# An antibody Fv against a Paenibacillus PqqD family protein

Target, a PqqD family protein from Paenibacillus: MITEQTAYRCKPDAETMELDGEWAVLNPETCTITKLNELGGLIWTRLRRDEPMTAIVRAIQDEYEVPVEVAAADIARFVESLVAVGLLETSGARG

Starting Fv, heavy and light variable domains: VH: EVQLVQSGAEVKKPGESLRISCKGSGYDFTDYLIEWVRQMPGKGLEWMGDIDPEDSEITYSPSFQGHVTISADKSISTAYLQWSSLKASDTAMYYCARSNKALRGLIFYWGQGTLVTVSS VL: DIVMTQTPLSLPVTPGEPASISCKSSQSLLSSNNFFQELTWYLQKPGQSPQLLIYWADVQFSGVPDRFSGSGSGTDFTLKISRVEAEDVGVYYCQNNLQIPVTFGQGTKLEIK

Computed backbone of the complex, before any changes:
């Protein structure tokens, strides 16, 4: 029976650089570089540490003083972008 | 400061038409979806559909498709729910609500509700 | 359509005691990107509009008391109230926000006994 649930993880071999509040993340499999702004870098680094969503939402609200809906929407959009560029992996699926 | 203010309670007879309204304020009306939710007396919540006021793109729940019309007038930041011919079974509380387009169906803000009573 | 099933439908509780509400979905609520459990909890107090409690299964909405917590994944979700207070009376709804149509559970009426 094929599992119905797959856990995503940040791509473990992606290389991350921070410079002046901007971030560059290299996907070595596609040889692509993804540039992140300050907010994207905050979310990315915490996702890599497997921090729970409630902690990431609170961190954004503390740093940027935005409404919860805005923080949640920004996280949702950002995660979708990371999937699209291949920086999030499915931990349970091979091939 | 985000507010959704709905039109007042209605008492109608079967066969009559009705349009109720939901006015959004405190935000850019076209940046968010407006959701409509029905609650029949003593019953739970039922999603009816939503509209993107920017382009008037509408999605209906299959249970409500063809039974109601959802619309919006972005020039006055107002969404509408409309019946051409009311039935007694349309007696319910109707809520409008706002959701982020990236978080469709996740509702942070609800209107106060409009009670619609349809009886002979 | 995703069917949302809540249990119990009626929940009498003595103030100060814990409460637990189950919500089961007919299919997984894990988002297509596999990162979010698209399960939301609302409370509708008597005579009021619904209000958000929990989203993404376990993220507490700002301003909601810490005694409310959510958990679960896939098809099985739980809302817990660690110590029920009189102001917690009302009807609790779980909601699928994974796909259209958006669907709600039948509601759980919490009342003080």
């Amino acid at each position: 029976m094929i599992t119905e649930q797959t856990a995503y993880r940040c791509k473990p071999d992606a290389e991350t650089m921070e410079l002046d509040g901007e971030w560059a993340v290299l996907n070595p499999e596609t040889c692509t570089i993804t540039k992140l702004n300050e907010l994207g870098g905050l979310i990315w680094t915490r996702l890599r540490r497997d921090e729970p969503m409630t902690a990431i939402v609170r961190a954004i609200q503390d740093e940027y003083e935005v409404p919860v809906e805005v923080a949640a929407a920004d996280i949702a959009r950002f995660v979708e972008s990371l999937v699209a560029v291949g920086l999030l992996e499915t931990s349970g699926a091979r091939g | 400061e985000v507010q959704l203010v709905q039109s007042g309670a209605e008492v109608k007879k079967p066969g009559e038409s009705l349009r109720i309204s939901c006015k959004g304020s405190g935000y850019d009306f076209t940046d968010y979806l407006i959701e409509w939710v029905r609650q029949m007396p003593g019953k739970g919540l039922e999603w009816m559909g939503d509209i993107d006021p920017e382009d008037s793109e509408i999605t209906y729940s299959p249970s409500f498709q063809g039974h109601v019309t959802i619309s919006a007038d972005k020039s006055i930041s107002t969404a509408y729910l409309q019946w051409s011919s009311l039935k007694a079974s349309d007696t319910a509380m109707y809520y409008c609500a706002r959701s982020n387009k990236a978080l469709r169906g996740l509702i942070f803000y609800w209107g106060q509700g409009t009670l619609v009573t349809v009886s002979s | 359509d995703i069917v949302m099933t809540q249990t119990p439908l009626s929940l009498p509780v003595t103030p100060g005691e814990p409460a637990s509400i189950s919500c089961k979905s007919s299919q997984s609520l894990l988002s297509s990107n596999n990162f979010f459990q698209e399960l939301t909890w609302y409370l509708q107090k008597p005579g009021q509009s619904p209000q958000l409690l929990i989203y993404w299964a376990d993220v507490q909405f700002s301003g909601v008391p810490d005694r409310f917590s959510g958990s679960g994944s896939g098809t099985d979700f739980t809302l817990k109230i660690s110590r029920v207070e009189a102001e917690d009376v009302g009807v609790y709804y779980c909601q699928n926000n994974l796909q259209i149509p958006v669907t709600f559970g039948q509601g759980t009426k919490l009342e003080i006994k």

Numbering is sequential along each chain. Binder residues are labelled heavy or light, and unlabelled residues belong to the target. All structures and effects described here are model predictions, untested by experiment.

## The site

The site is largely helical. Met53, Ala72, Ile75, Ala76 and Val79 form a hydrophobic patch, covered by light Phe35, Phe36 and Trp56. Beside it, CDR-H3 meets charged residues: heavy Arg98 forms a salt bridge with Glu69, and heavy Asn100 hydrogen-bonds to Glu69 and Arg77. Each design is built on the best so far, called the incumbent, and compared with it.

## The light-chain loops

The first design is light L30Y+F35W+F36L+W56R. Light Leu30 grazes Thr6, while the three aromatics share Met53 and between them reach Leu47, Ala72, Ile75, Ala76 and Val79. Against the incumbent, this variant loses heavily on predicted affinity. The model cannot place it reliably. Reshaping the aromatic cluster and putting a charge into it is a plausible cause, though no one substitution can be blamed.

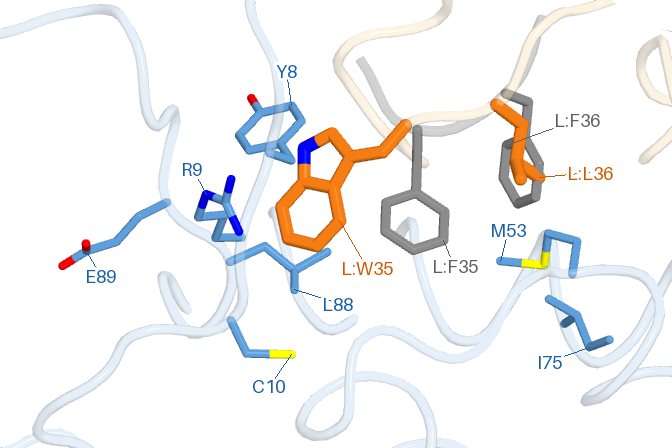
Light F35W+F36L laid onto the earlier pose near Met53, Ile75 and Leu88, with old side chains gray, new ones orange and target residues blue. Each close-up shows one of several predicted models, with close polar atoms joined by dashes; the discussion ignores those that don't recur across predictions.

Light Q60P replaces a CDR-L2 glutamine that has no lasting target contact. This variant is predicted to bind better, and it becomes the incumbent. The proline only brushes Thr54, so contacts hardly explain the gain. Its ring may restrain the loop in a useful shape.

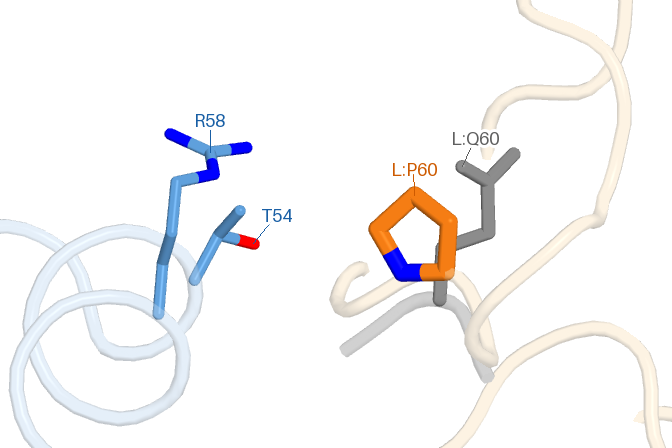
Light Q60P with target Thr54 and Arg58.

Next comes light S32T+N34P+F36R+S62N. Light Ser32 has no steady partner, light Asn34 rests against Ala7, light Phe36 covers the patch and light Ser62 skims Val68. The set is predicted to render the binder far less potent than the incumbent. No dependable pose emerges. Arginine would be costly to bury among nonpolar side chains, and proline may also distort CDR-L1.

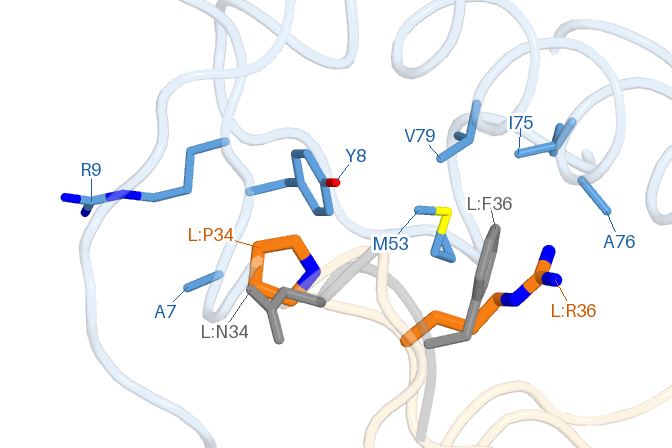
Light F36R+N34P laid onto the earlier pose near Ala7, Met53, Ile75 and Val79.

Heavy L103I + light N34S alters a leucine lying over Ala72 and Ala73, along with the asparagine at Ala7. The pair is predicted to hinder binding severely, and the binder's placement becomes uncertain. Isoleucine branches closer to the backbone and may fit the flat alanine surface poorly, but the serine's part cannot be separated out.

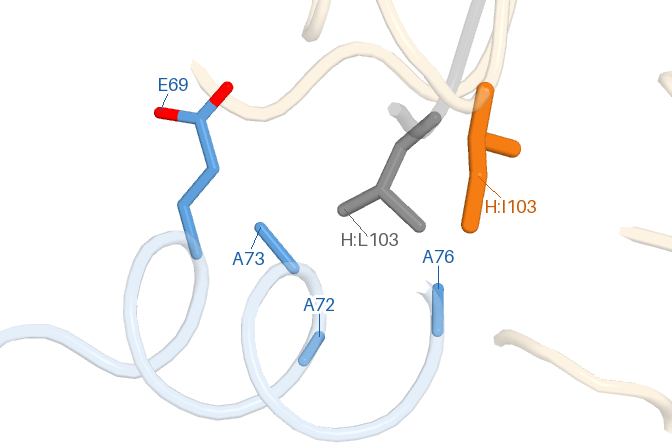
Heavy L103I laid onto the earlier pose beside Glu69, Ala72, Ala73 and Ala76.

## Around Val68, Glu69 and the loop edges

Light F61H changes a ring that leans on Val68. Against the incumbent, the variant roughly ties on predicted affinity and is not kept. Histidine touches Val68 only lightly, while light Tyr55 gains contact with Ala72. The two shifts may offset each other.

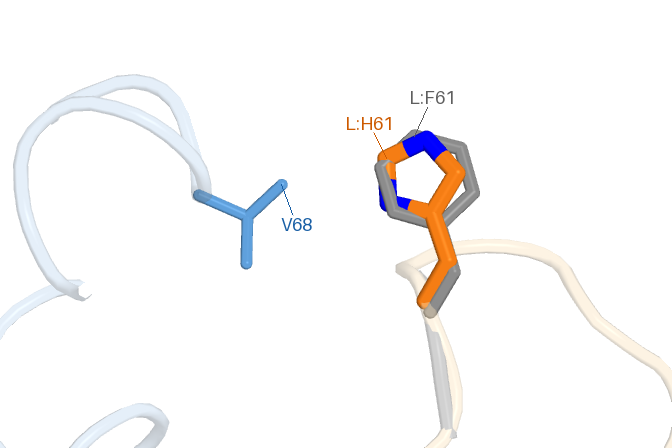
Light F61H beside target Val68.

Heavy F108R + light W56Y replaces a phenylalanine lying against Val68 and Glu69 and a tryptophan spanning Met53, Ala72 and Ile75. In the model, this variant binds much worse and has no trustworthy pose. Arginine could in principle pair with Glu69, but the design probably gives up too much nonpolar ring surface.

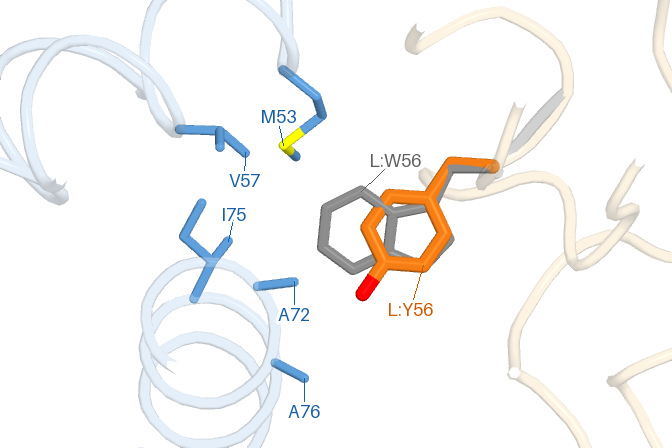
Light W56Y laid onto the earlier pose near Met53, Ala72 and Ile75.

Heavy N100D puts a charge on the residue that hydrogen-bonds to Glu69 through backbone, bonds to Arg77 and touches Ala73. It is predicted to leave the binder much less potent than the incumbent. The pose shifts and the aspartate finds no steady partner. Light Asn33 loses Val79, and light Phe36 loses Met53 and Ile75. An acid here lies between an attractive Arg77 and a repulsive Glu69, a balance that may be unfavorable in this background.

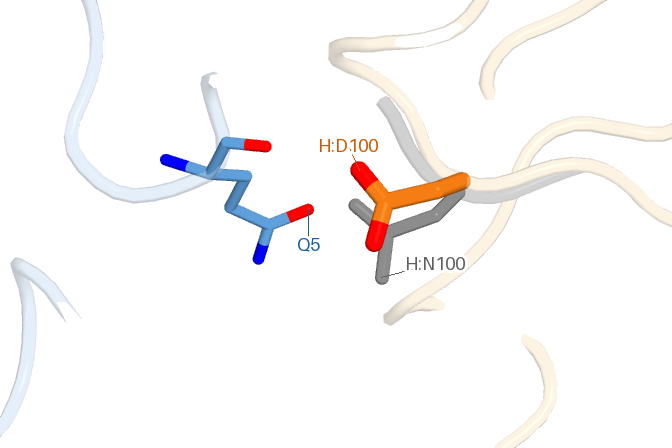
Heavy N100D, with the old binder laid onto the new pose and target Gln5 drawn.

Light N34G removes the side chain that rests against Ala7. For this binder, the substitution is predicted to be about neutral, and the incumbent stands. Glycine just grazes Ala7 and Tyr8, suggesting that the asparagine contributes little.

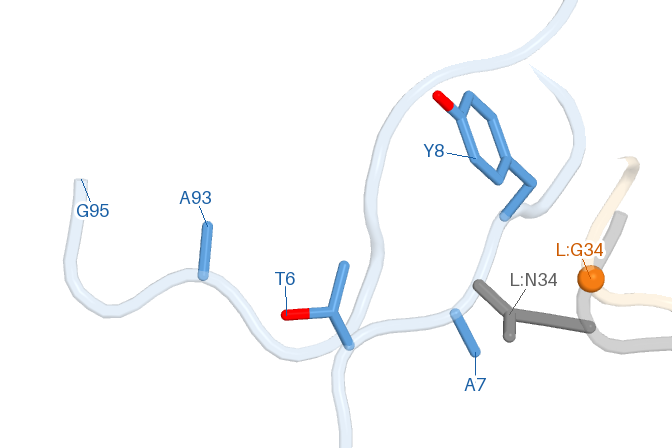
Light N34G near target Thr6, Ala7 and Tyr8.

Heavy F108H alters only the ring against Val68 and Glu69. Against the incumbent, it loses by a wide margin on predicted affinity, with no reliable placement. A smaller, more polar ring was tolerated at light 61, so heavy 108 appears to depend more on phenylalanine's size and hydrophobicity.

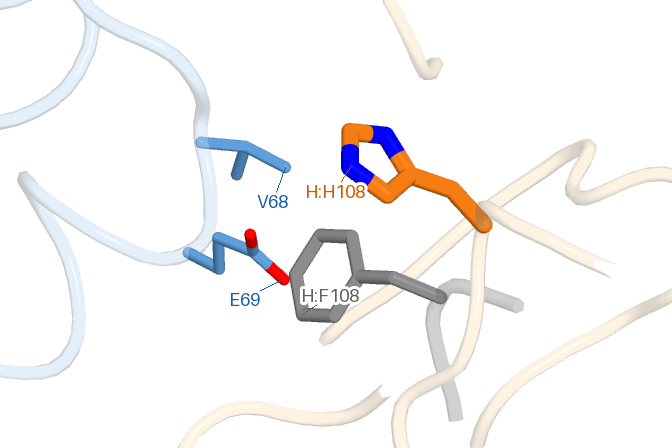
Heavy F108H beside target Val68 and Glu69.

## The hydrophobic patch and its rim

Heavy A102D + light F35V changes an alanine touching Arg77 and a phenylalanine touching Leu47, Met53, Val79 and Leu88. The variant is predicted to bind far worse. The aspartate makes a salt bridge with Arg77 and the valine meets Tyr8 and Val79, but the pose moves. Heavy Asn100 loses Ala73 and its bond to Arg77, and light Asn33 loses Val79. The new ion pair may come at the expense of existing contacts.

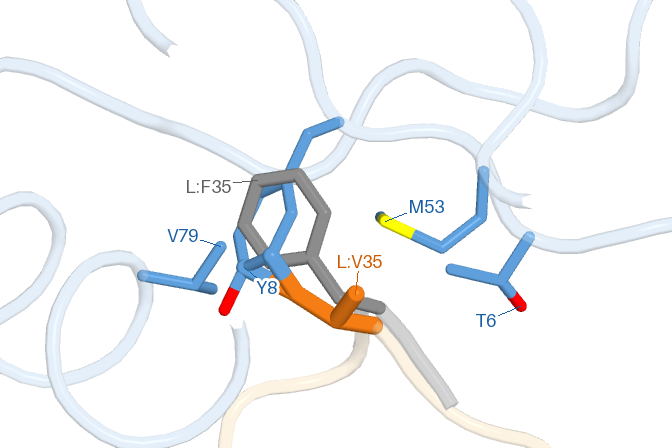
Light F35V, with the old binder laid onto the new pose, near Tyr8, Met53 and Val79.

The next design is heavy Y32G+Y109S + light L30G+F36N. Heavy Tyr32 lies against Glu69, heavy Tyr109 brushes Pro67 and Glu69, light Leu30 has no steady contact and light Phe36 sits on the patch. These changes are predicted to make the binder far less potent, and its pose is unresolved. All shrink large side chains, probably stripping cover from both Glu69 and the patch.

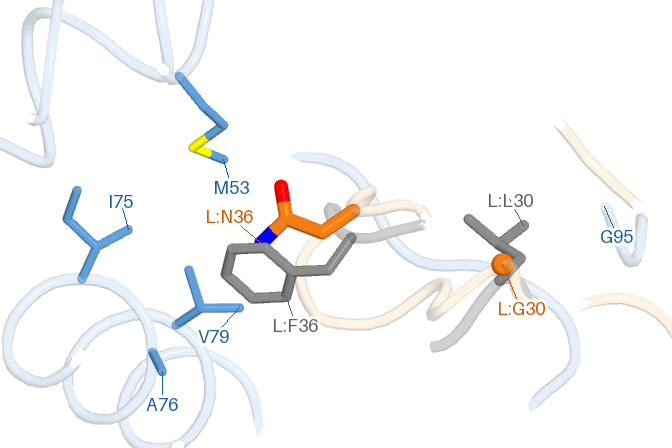
Light F36N+L30G laid onto the earlier pose, with Met53, Ile75, Ala76 and Val79.

Heavy R98K+F108N + light F36Y+D58S alters the salt bridge to Glu69, the phenylalanines at Val68 and on the patch, and an aspartate skimming Thr54. The combination is predicted to hinder binding greatly and yields no credible pose. The lysine and tyrosine are conservative choices, and given the heavy F108H result, the polar asparagine might suffice to explain the loss.

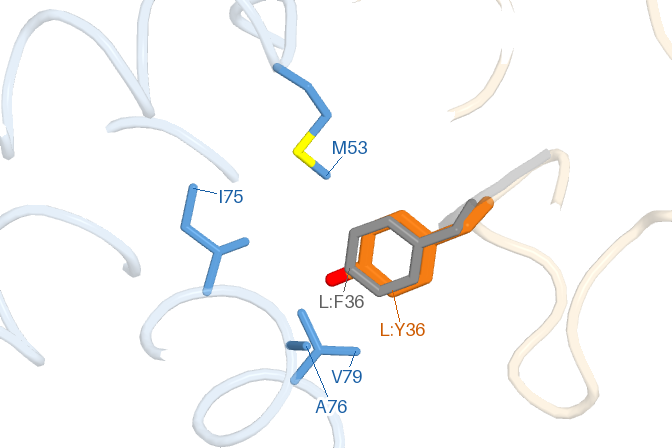
Light F36Y laid onto the earlier pose against Met53, Ile75, Ala76 and Val79.

Heavy K101P + light F35V replaces a lysine with no steady contact and the ring touching Leu47, Met53, Val79 and Leu88. Against the incumbent, the variant wins on predicted affinity, and both substitutions carry forward. Valine nestles against Tyr8, Val79 and Leu88, while the proline stays off the target and may stiffen CDR-H3. Neither can be credited alone, but the valine's earlier loss evidently depended on the rest of the design.

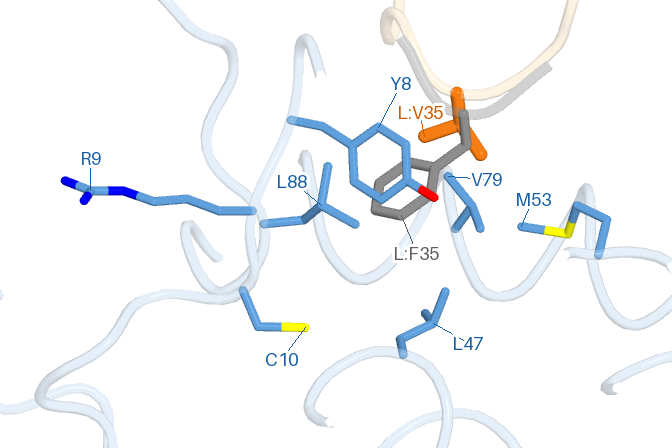
Light F35V among target Tyr8, Leu47, Met53, Val79 and Leu88.

In heavy S99N + light F36E+Y55V+S62N, heavy Ser99 grazes Glu69, light Phe36 covers the patch, light Tyr55 meets Val68, and light Ser62 brushes Gln61 and Val68. This variant is predicted to bind much worse, with no settled placement. Burying a carboxylate on the patch is a likely penalty, perhaps compounded by losing the tyrosine ring.

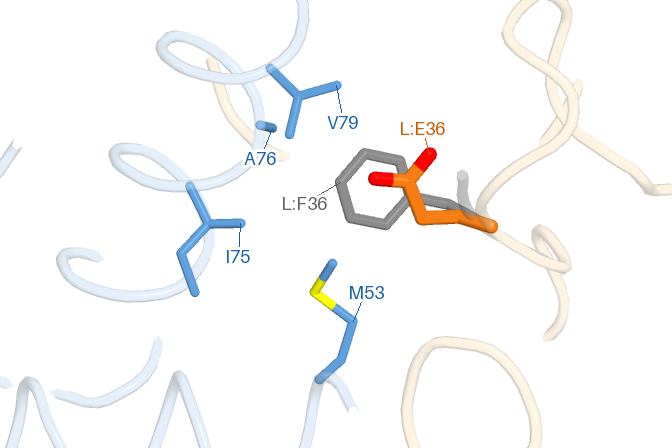
Light F36E laid onto the earlier pose against Met53, Ile75, Ala76 and Val79.

Light N34G returns on the current incumbent, where the asparagine hydrogen-bonds to the Ala7 backbone and touches Thr90. It is predicted to leave the binder about equally potent and is not adopted. Glycine again only skims Ala7 and Tyr8. A hydrogen bond at the rim may be worth little because water can replace it.

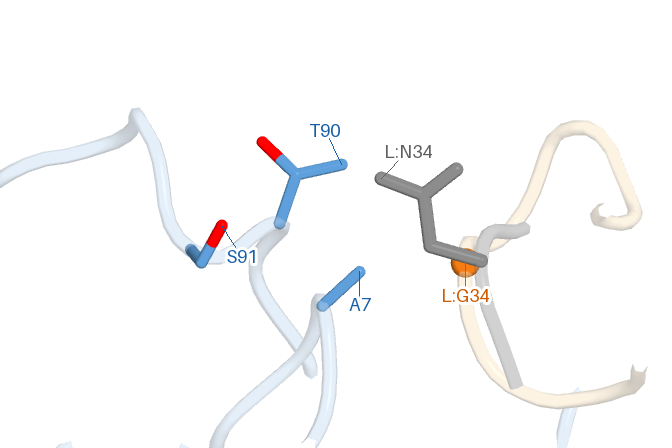
Light N34G near target Ala7, Thr90 and Ser91.

## CDR-H3 and its light-chain neighbours

Heavy N100D+I107L + light N34G+F61H revisits three substitutions and adds another. Heavy Asn100 bonds to Glu69 and Arg77, heavy Ile107 has no steady contact, light Asn34 meets Ala7 and Thr90, and light Phe61 leans on Val68. The set is predicted to help binding and becomes the incumbent.

The aspartate now keeps the backbone bond to Glu69, touches Ala73 and forms a salt bridge with Arg77. Histidine holds Val68, light Tyr55 gains Ala72, glycine skims the rim and leucine stays off the target. Heavy Pro101 or Leu107 may orient the acid in a way the earlier loop could not, although no design isolates this.

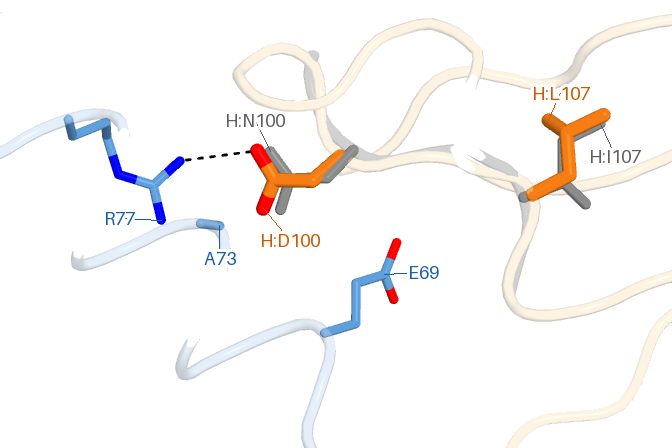
Heavy N100D+I107L with target Glu69, Ala73 and Arg77.

Heavy S99N+L103E + light W56Y+V59N changes the serine grazing Glu69, the leucine over Ala72 and Ala73, the tryptophan on the patch and a valine against Met53 and Thr54. Against the incumbent, it loses heavily on predicted affinity and cannot be placed with confidence. Several hydrophobic contacts turn more polar at once, and the glutamate may also be repelled by Glu69.

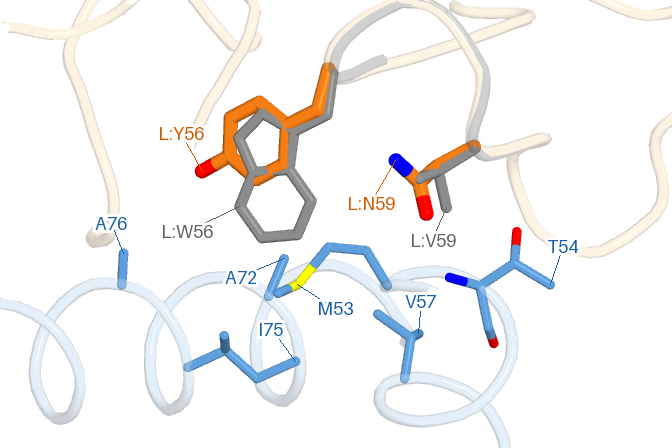
Light W56Y+V59N laid onto the earlier pose near Met53, Thr54, Ala72 and Ile75.

## The whole interface

The best design carries heavy N100D+K101P+I107L + light N34G+F35V+Q60P+F61H. It is predicted to bind far better than the start, with a confidently modelled interface.

Final sequences: VH: EVQLVQSGAEVKKPGESLRISCKGSGYDFTDYLIEWVRQMPGKGLEWMGDIDPEDSEITYSPSFQGHVTISADKSISTAYLQWSSLKASDTAMYYCARSDPALRGLLFYWGQGTLVTVSS VL: DIVMTQTPLSLPVTPGEPASISCKSSQSLLSSNGVFQELTWYLQKPGQSPQLLIYWADVPHSGVPDRFSGSGSGTDFTLKISRVEAEDVGVYYCQNNLQIPVTFGQGTKLEIK

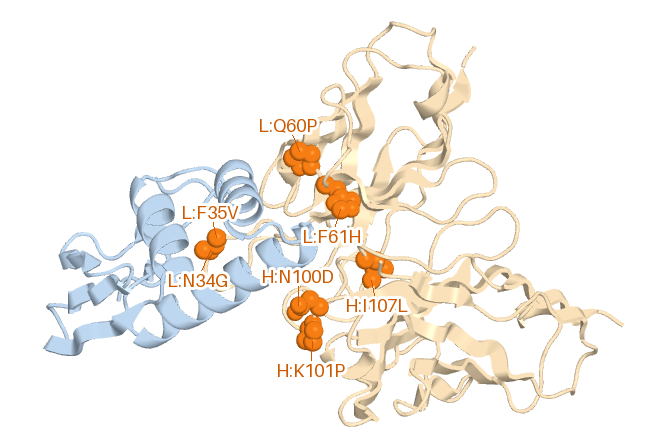
The final complex, with the target pale blue, the binder pale orange and side chains that differ from the start as orange spheres.

The predictions favor a hydrophobic centre. Light Phe36 and Trp56 cover Met53, Ile75 and their neighbours, heavy Leu103 lies over Ala72 and Ala73, and heavy Phe108 meets Val68 and Glu69. Every design altering one of these fares far worse, though only heavy 108 is tested alone. Smaller nonpolar side chains serve the margins, with light Val35 at Tyr8, Val79 and Leu88, and light Val59 at Met53 and Thr54.

On the charged side, the model favors heavy Arg98 opposite Glu69 and, only in the later background, heavy Asp100 opposite Arg77. Light 34 and 61 tolerate glycine and histidine respectively. Proline is favored at light 60 and, alongside light Val35, at heavy 101. The predictions argue against charged or polar groups on the patch, against trimming the central rings, and against salt bridges gained at the cost of the surrounding pose.